Recognition of an Asp23/Gls24 Family Protein by a Nanobody

The target was an envelope stress response protein of the Asp23/Gls24 family, or possibly one domain of it. Its binding site combined a helical face, bearing nonpolar side chains and arginines, with an adjacent strand and nearby loops.

Target sequence: MRAVPAEGLAPAAHRGVLQIGGRVVEKIAARAAREATTEVAPDTVLRAPKAGATMHHDHATVNLDVDVPYPGPVVEIARTIRQRVRADVEYLTGMPVVRVDVTVARLTRGGHGKRRVQ

Starting nanobody: QVQLQESGGGLVQAGGSLRVSCAASGRTSSIAITAWFRQAPGKEREFLAAMTSDGDKIYGDSVRGRFTISRDYAKNSVDLQLDGLRPEDTAVYYCAAMEGVTDLFVPSDYDYWGQGTQVTVSS

Predicted complex (target, then binder):
């Protein structure tokens, strides 16, 4: 949470946090995505996730670019990241998140990729 | 039970763009993954990108940053935008679909295939 004044214990309306900025949502989303990917791939060095948010009056949408280890359960990992990001953003900001779009932009090899037969 | 039909291929000059579309019909609610592959003459089929039923996107290494997968809800299609095309992108582009999620990158794991659409990039 940023922009909380020294009297941050005041009710939310008095501290001016009724307007949740897109940057706050983006930071929370990126952090949640990083934590989720670290949990599923603790032994793989991954680039930090990137997050974007589109803010509306009564909800937000989030988009994520993530790296995922390969070989591995890429679709399950993407689903886990989506669930964690939605949960954390809603919990910390109170802003409903109606969509989280996950893009696996890069597959990071931790070993041999599976061979495909043509 | 599921039929896939590609469209949008053609001839384009290097540096140009094309959009290929994959329309699905039949029991499409059973599809978990829709993917695009390509096959150049004498080469194996190459994974390009996939879209999950949840809307997640997965890109292969060779096309990162140049190709974009998206869903067109009005046409009920999964599209692949091909930008910055080069002669080495010349291939037949195939749509494929998978009901159960197994290995996205293995062509034989896919349950349904379209007939393919030719993309030819000239110098």
């Amino acid at each position: 949470m940023r922009a909380v004044p020294a009297e941050g214990l005041a009710p939310a309306a008095h501290r001016g946090v009724l307007q949740i900025g897109g940057r706050v949502v983006e930071k929370i989303a990126a952090r949640a995505a990083r934590e989720a990917t670290t949990e599923v791939a603790p032994d793989t060095v991954l680039r930090a996730p990137k997050a974007g948010a589109t803010m509306h009056h009564d909800h937000a949408t989030v988009n994520l670019d993530v790296d995922v280890p390969y070989p591995g359960p890429v679709v399950e990992i993407a689903r886990t990241i989506r669930q964690r990001v939605r949960a954390d953003v809603e919990y910390l900001t109170g802003m409903p998140v109606v969509r989280v779009d996950v893009t696996v932009a890069r597959l990071t090899r931790g070993g041999h990729g599976k061979r495909r037969v043509q | 039970q599921v039929q896939l039909q590609e469209s949008g291929g053609g001839l384009v000059q290097a540096g140009g763009s094309l959009r290929v579309s994959c329309a699905a019909s039949g029991r499409t609610s059973s599809i978990a993954i829709t993917a695009w592959f390509r096959q150049a003459p004498g080469k194996e089929r190459e994974f390009l990108a996939a879209m999950t039923s949840d809307g997640d996107k997965i890109y292969g290494d060779s096309v990162r940053g140049r190709f974009t997968i998206s869903r067109d809800y009005a046409k009920n299609s999964v599209d692949l935008q091909l930008d910055g095309l080069r002669p080495e992108d010349t291939a037949v582009y195939y749509c494929a679909a998978m009901e159960g999620v197994t290995d996205l990158f293995v062509p034989s794991d896919y349950d349904y295939w379209g007939q393919g659409t030719q993309v030819t990039v000239s110098s």

Residues are numbered sequentially along each chain, without an antibody numbering scheme. All structures and binding effects described here were computed, and none was measured in a laboratory.

Initially, the nanobody's CDR2 loop ran along target strand residues V102 to V104 and reached the helix, while CDR3 met target Y70, V75 and L107. Each mutant was built on and compared with the reference, meaning the best design so far. Substitutions always refer to the nanobody.

Mutant 1. In G55E+V101L+L104V, the original CDR2 glycine had grazed target V102, while in CDR3 the valine had rested against target V75 and the leucine had brushed it. Predicted binding went down. E55 lay near the like-charged target D101, and both new CDR3 side chains made only glancing contacts. Repulsion and looser packing were plausible causes, but could not be separated.

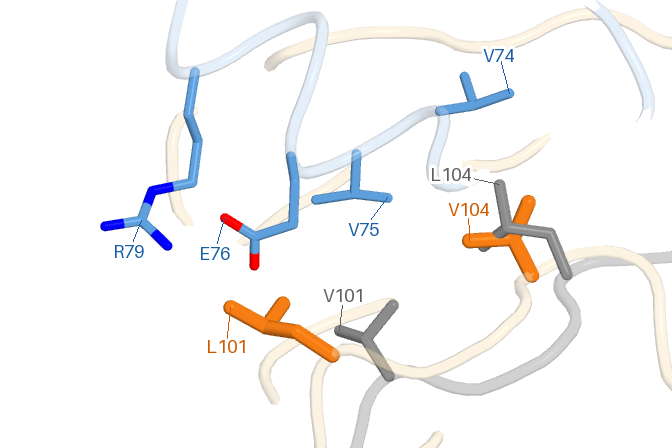
V101L and L104V near target V74, V75, E76 and R79, with old side chains gray, new ones orange and target residues blue. Dashes in these pictures mark polar contacts in a single prediction; the description keeps to bonds found in a majority of the models.

Mutant 2. D103M replaced a CDR3 aspartate that had no steady target contact. The mutant was predicted to be a far worse binder than the reference. The methionine only skimmed target P71, so the contacts did not explain the loss.

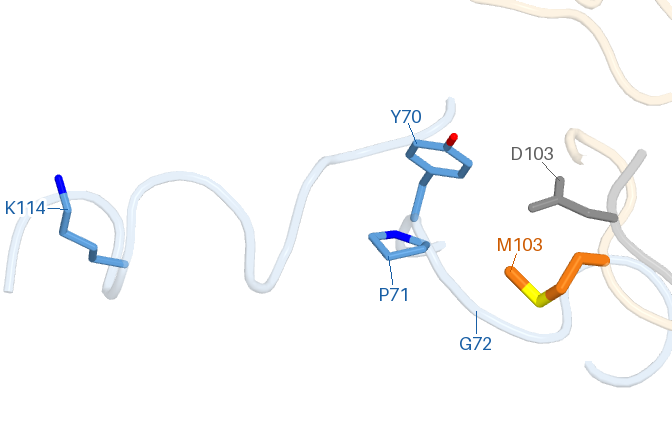
D103M with target Y70, P71 and G72.

Mutant 3. D56N+Y59H+D103E altered that aspartate and two CDR2 residues. D56 had formed a salt bridge with target R82 and touched A78 and V102, while Y59 had lain against target T103 and hydrogen-bonded to V104, backbone to backbone. The combination severely compromised predicted affinity, and no reliable bound arrangement emerged. Neutralizing D56 may have contributed, though no substitution was isolated.

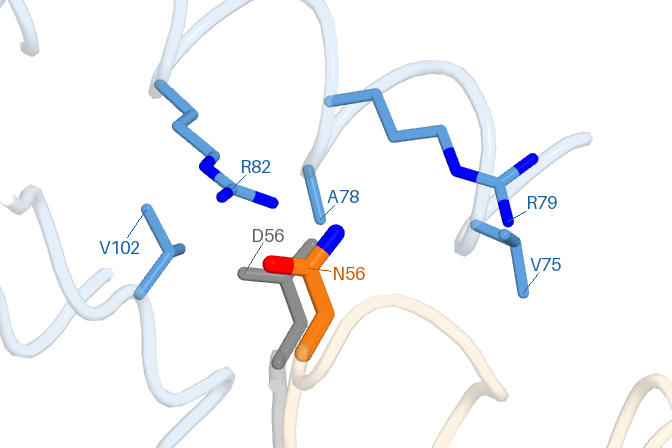
D56N with target A78, R79, R82 and V102.

Mutant 4. D56Y changed only the aspartate paired with target R82. It hurt predicted binding badly, leaving the complex too uncertain to assign contacts. Losing an acid near the arginines without compensation, or accommodating a long, hydroxyl-tipped ring, might have been responsible.

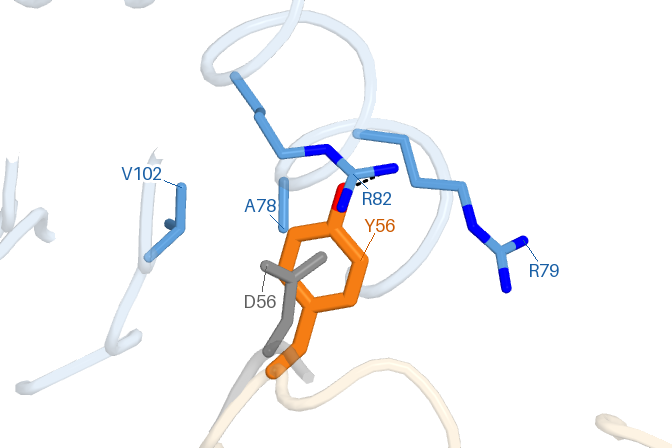
D56Y with target A78, R79, R82 and V102.

Mutant 5. P107E replaced a CDR3 proline that had no lasting contact with the target. Predicted binding stayed about level. The glutamate found no steady partner either, suggesting that this position lay outside the working interface. The proline was retained.

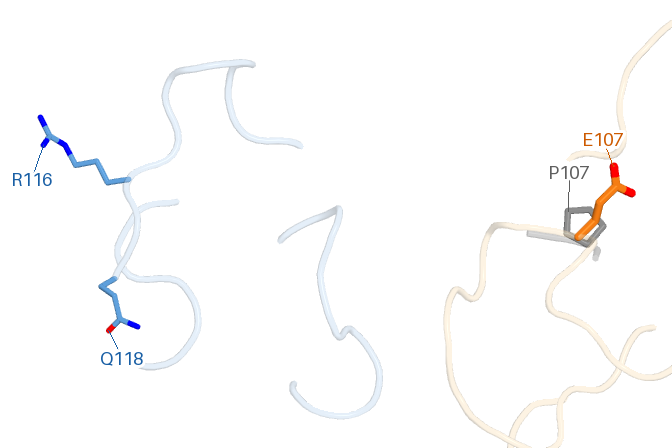
P107E with target R116 and Q118.

Mutant 6. L104I exchanged the CDR3 leucine that brushed target V75 for its isomer. The mutant was a better predicted binder and became the reference. The isoleucine packed against V75, probably because branching nearer the backbone, with no loss of size, suited that nonpolar surface.

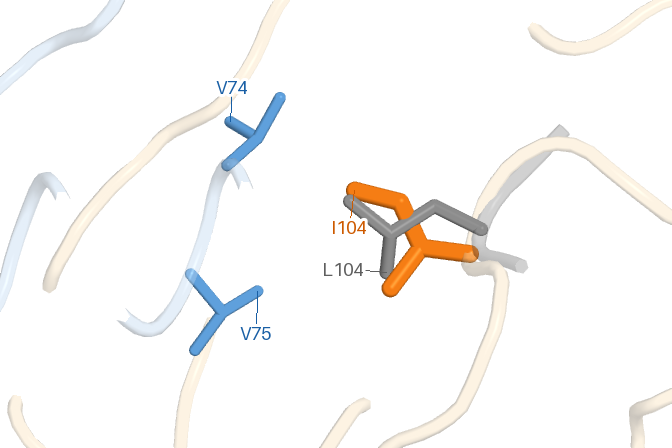
L104I with target V74 and V75.

Mutant 7. F105L replaced a CDR3 phenylalanine that, in the new reference, touched target Y70, V74 and L107. The substitution boosted predicted affinity and was carried forward. Leucine gave up V74 but kept the other partners. Meanwhile, nanobody I58 reached target L107, and nanobody D103 both hydrogen-bonded to and packed against target Y70. The smaller side chain apparently let its neighbors settle closer.

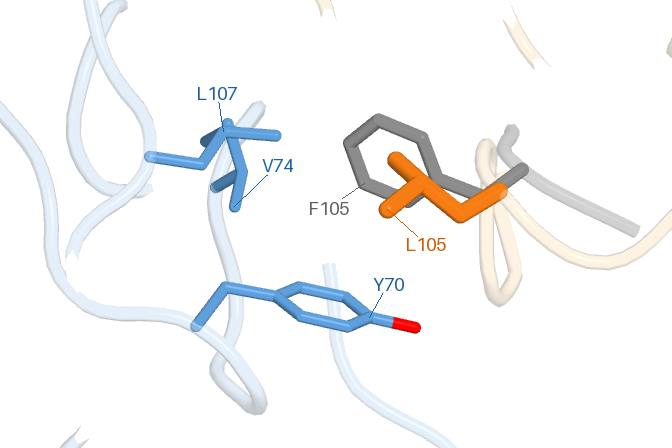
F105L with target Y70, V74 and L107.

Mutant 8. D54E+D56F+D109E changed two CDR2 aspartates, both then salt-bridged to target R82, and a CDR3 aspartate with no steady contact. The set helped predicted binding, and all three substitutions entered the reference. E54 bridged target R79 and R82, F56 packed against target V75, A78, R79, R82 and V102, and E109 remained unengaged. The longer acid may have satisfied both arginines, freeing position 56 for nonpolar packing. That would fit the contrast with D56Y, although individual contributions were unresolved.

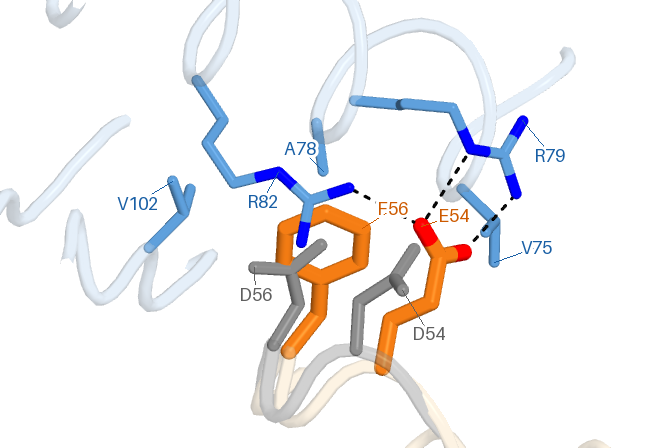
D56F and D54E with target V75, A78, R79, R82 and V102.

Mutant 9. E54Q neutralized the glutamate bridging target R79 and R82. Predicted binding fell. Glutamine, similar in size, offered only a hydrogen bond to R82, implying that the negative charge itself mattered.

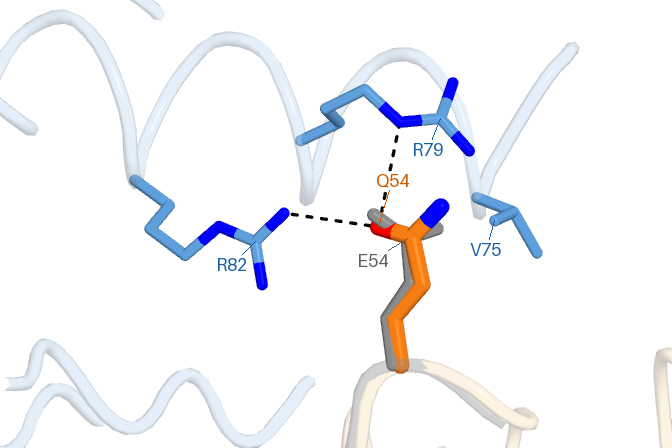
E54Q with target V75, R79 and R82.

Mutant 10. Y59G removed a CDR2 side chain that lay against target T103 and A105. The mutant was predicted to bind less well than the reference. The backbone hydrogen bond to target V104 survived, but the ring's packing vanished, as did the contact between nanobody T52 and target V75. Backbone pairing alone seemed insufficient, and glycine may also have loosened the strand.

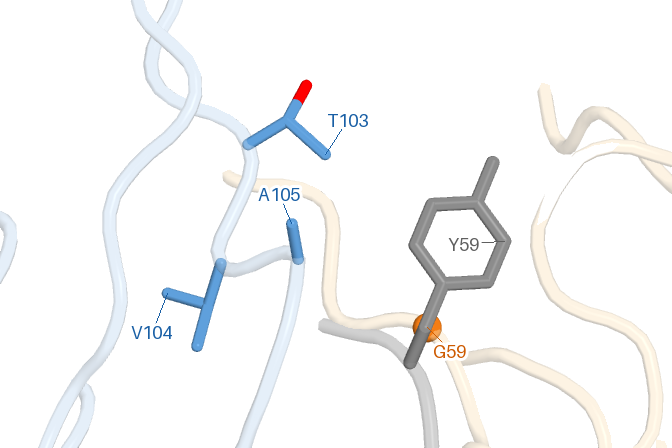
Y59G with target T103, V104 and A105.

Mutant 11. T52R+F56W+I58V altered three CDR2 packing residues: the threonine on target V75, the phenylalanine between helix and strand, and the isoleucine on target V74, V104 and L107. Predicted affinity suffered greatly, and no dependable pose was found. Crowding by arginine or tryptophan, added positive charge near the target's arginines, and valine's shorter reach were all possible causes.

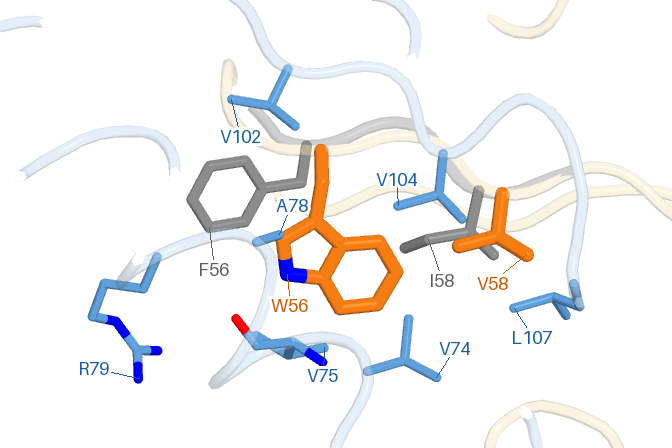
F56W and I58V, laid onto the earlier design's pose, with target V74, V75, A78, R79, V102, V104 and L107.

Mutant 12. T52F+E54F+F56E enlarged the threonine on target V75 and swapped the arginine-binding glutamate with the phenylalanine that covered target A78 and V102. This did heavy damage to predicted binding, and the nanobody could not be placed with confidence. The acid and ring may not have been interchangeable, but bulk at position 52 could also have explained the result.

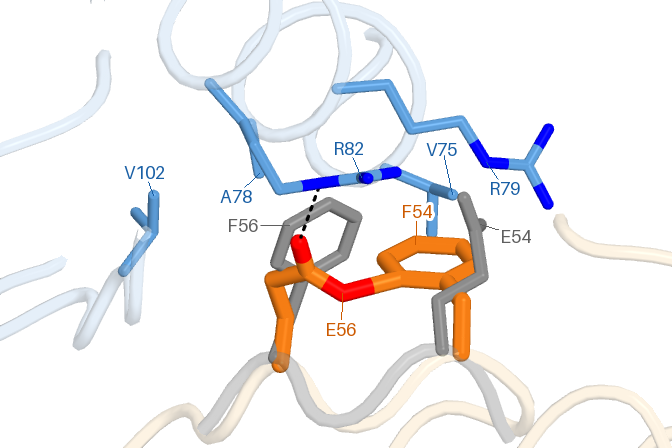
F56E and E54F with target V75, A78, R79, R82 and V102.

Mutant 13. K57Y replaced a CDR2 lysine that rested on target T103 and made backbone hydrogen bonds with target V102 and V104. Predicted binding dropped sharply. The hydrogen bonds persisted, while the T103 packing disappeared. A rigid ring perhaps fitted less well than lysine's flexible chain, though the contacts scarcely accounted for so large a loss.

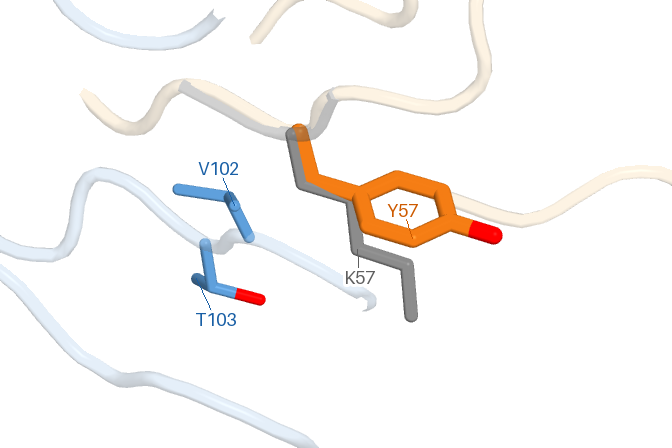
K57Y with target V102 and T103.

Mutant 14. F56L replaced the ring that touched target V75, A78, R79, R82 and V102. The mutant was predicted to bind about as well as the reference. Leucine kept every partner except V75, suggesting that nonpolar filling mattered more than aromaticity. Phenylalanine was retained.

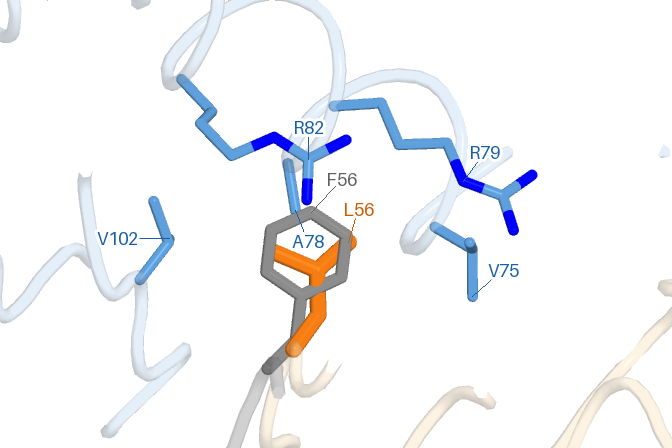
F56L with target V75, A78, R79, R82 and V102.

Mutant 15. I58K replaced the isoleucine seated against target V74, V104 and L107. The substitution greatly weakened predicted affinity and yielded no trustworthy pose. Burying a charge among these nonpolar side chains was probably too costly.

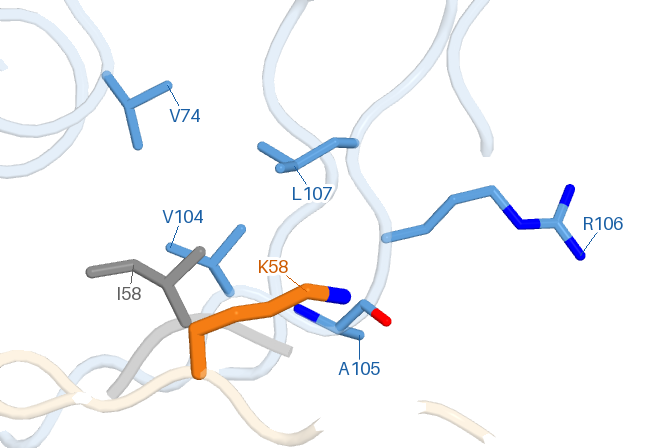
I58K with target V74, V104 and L107.

Mutant 16. T52I+L105N+V106I changed the CDR2 threonine on target V75, the CDR3 leucine on target Y70 and L107, and a CDR3 valine that grazed Y70. The combination hurt predicted binding severely. I52 still met V75, but N105 hardly reached Y70 and I106 had no steady partner. Nanobody D103 lost target Y70, and nanobody K57 lost target T103. New contacts from nanobody F47, E54 and D61, to target L107, R79 and R106 respectively, did not compensate. Polar asparagine on a nonpolar patch was a likely but unproven cause.

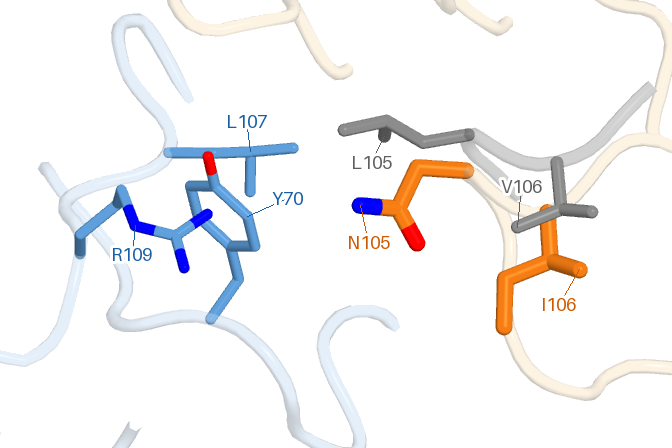
L105N and V106I with target Y70, L107 and R109.

The best design was therefore mutant 8, carrying D54E+D56F+L104I+F105L+D109E. It had a confidently modelled interface and was predicted to bind far better than the starting nanobody.

Final nanobody: QVQLQESGGGLVQAGGSLRVSCAASGRTSSIAITAWFRQAPGKEREFLAAMTSEGFKIYGDSVRGRFTISRDYAKNSVDLQLDGLRPEDTAVYYCAAMEGVTDILVPSEYDYWGQGTQVTVSS

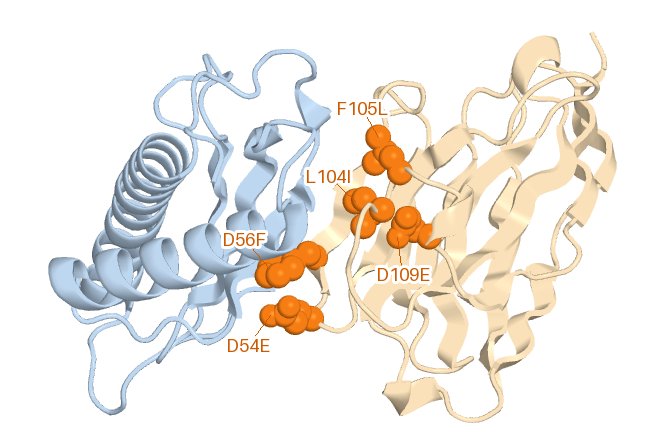
The final complex, with the target pale blue, the nanobody pale orange and side chains that differ from the start as orange spheres.

The predictions favored a CDR2 paired backbone to backbone with the target strand, with lysine at 57 and tyrosine at 59 packing on target T103, and isoleucine at 58 against target V74, V104 and L107. At the helix, they favored glutamate at 54 for target R79 and R82, accompanied by phenylalanine or leucine at 56. In CDR3, they preferred aspartate at 103 beside target Y70, isoleucine at 104 near target V75, and leucine at 105 against target Y70 and L107.

The computed results argued against neutralizing nanobody position 54, putting a charge at 58, stripping the side chain from 59, and using tyrosine at 57 or methionine at 103. Tyrosine at 56 fared poorly but was tried only alongside D54. Bulk at 52, an acid at 55 and a polar residue at 105 were suspect as well, though each appeared only in combination with other substitutions.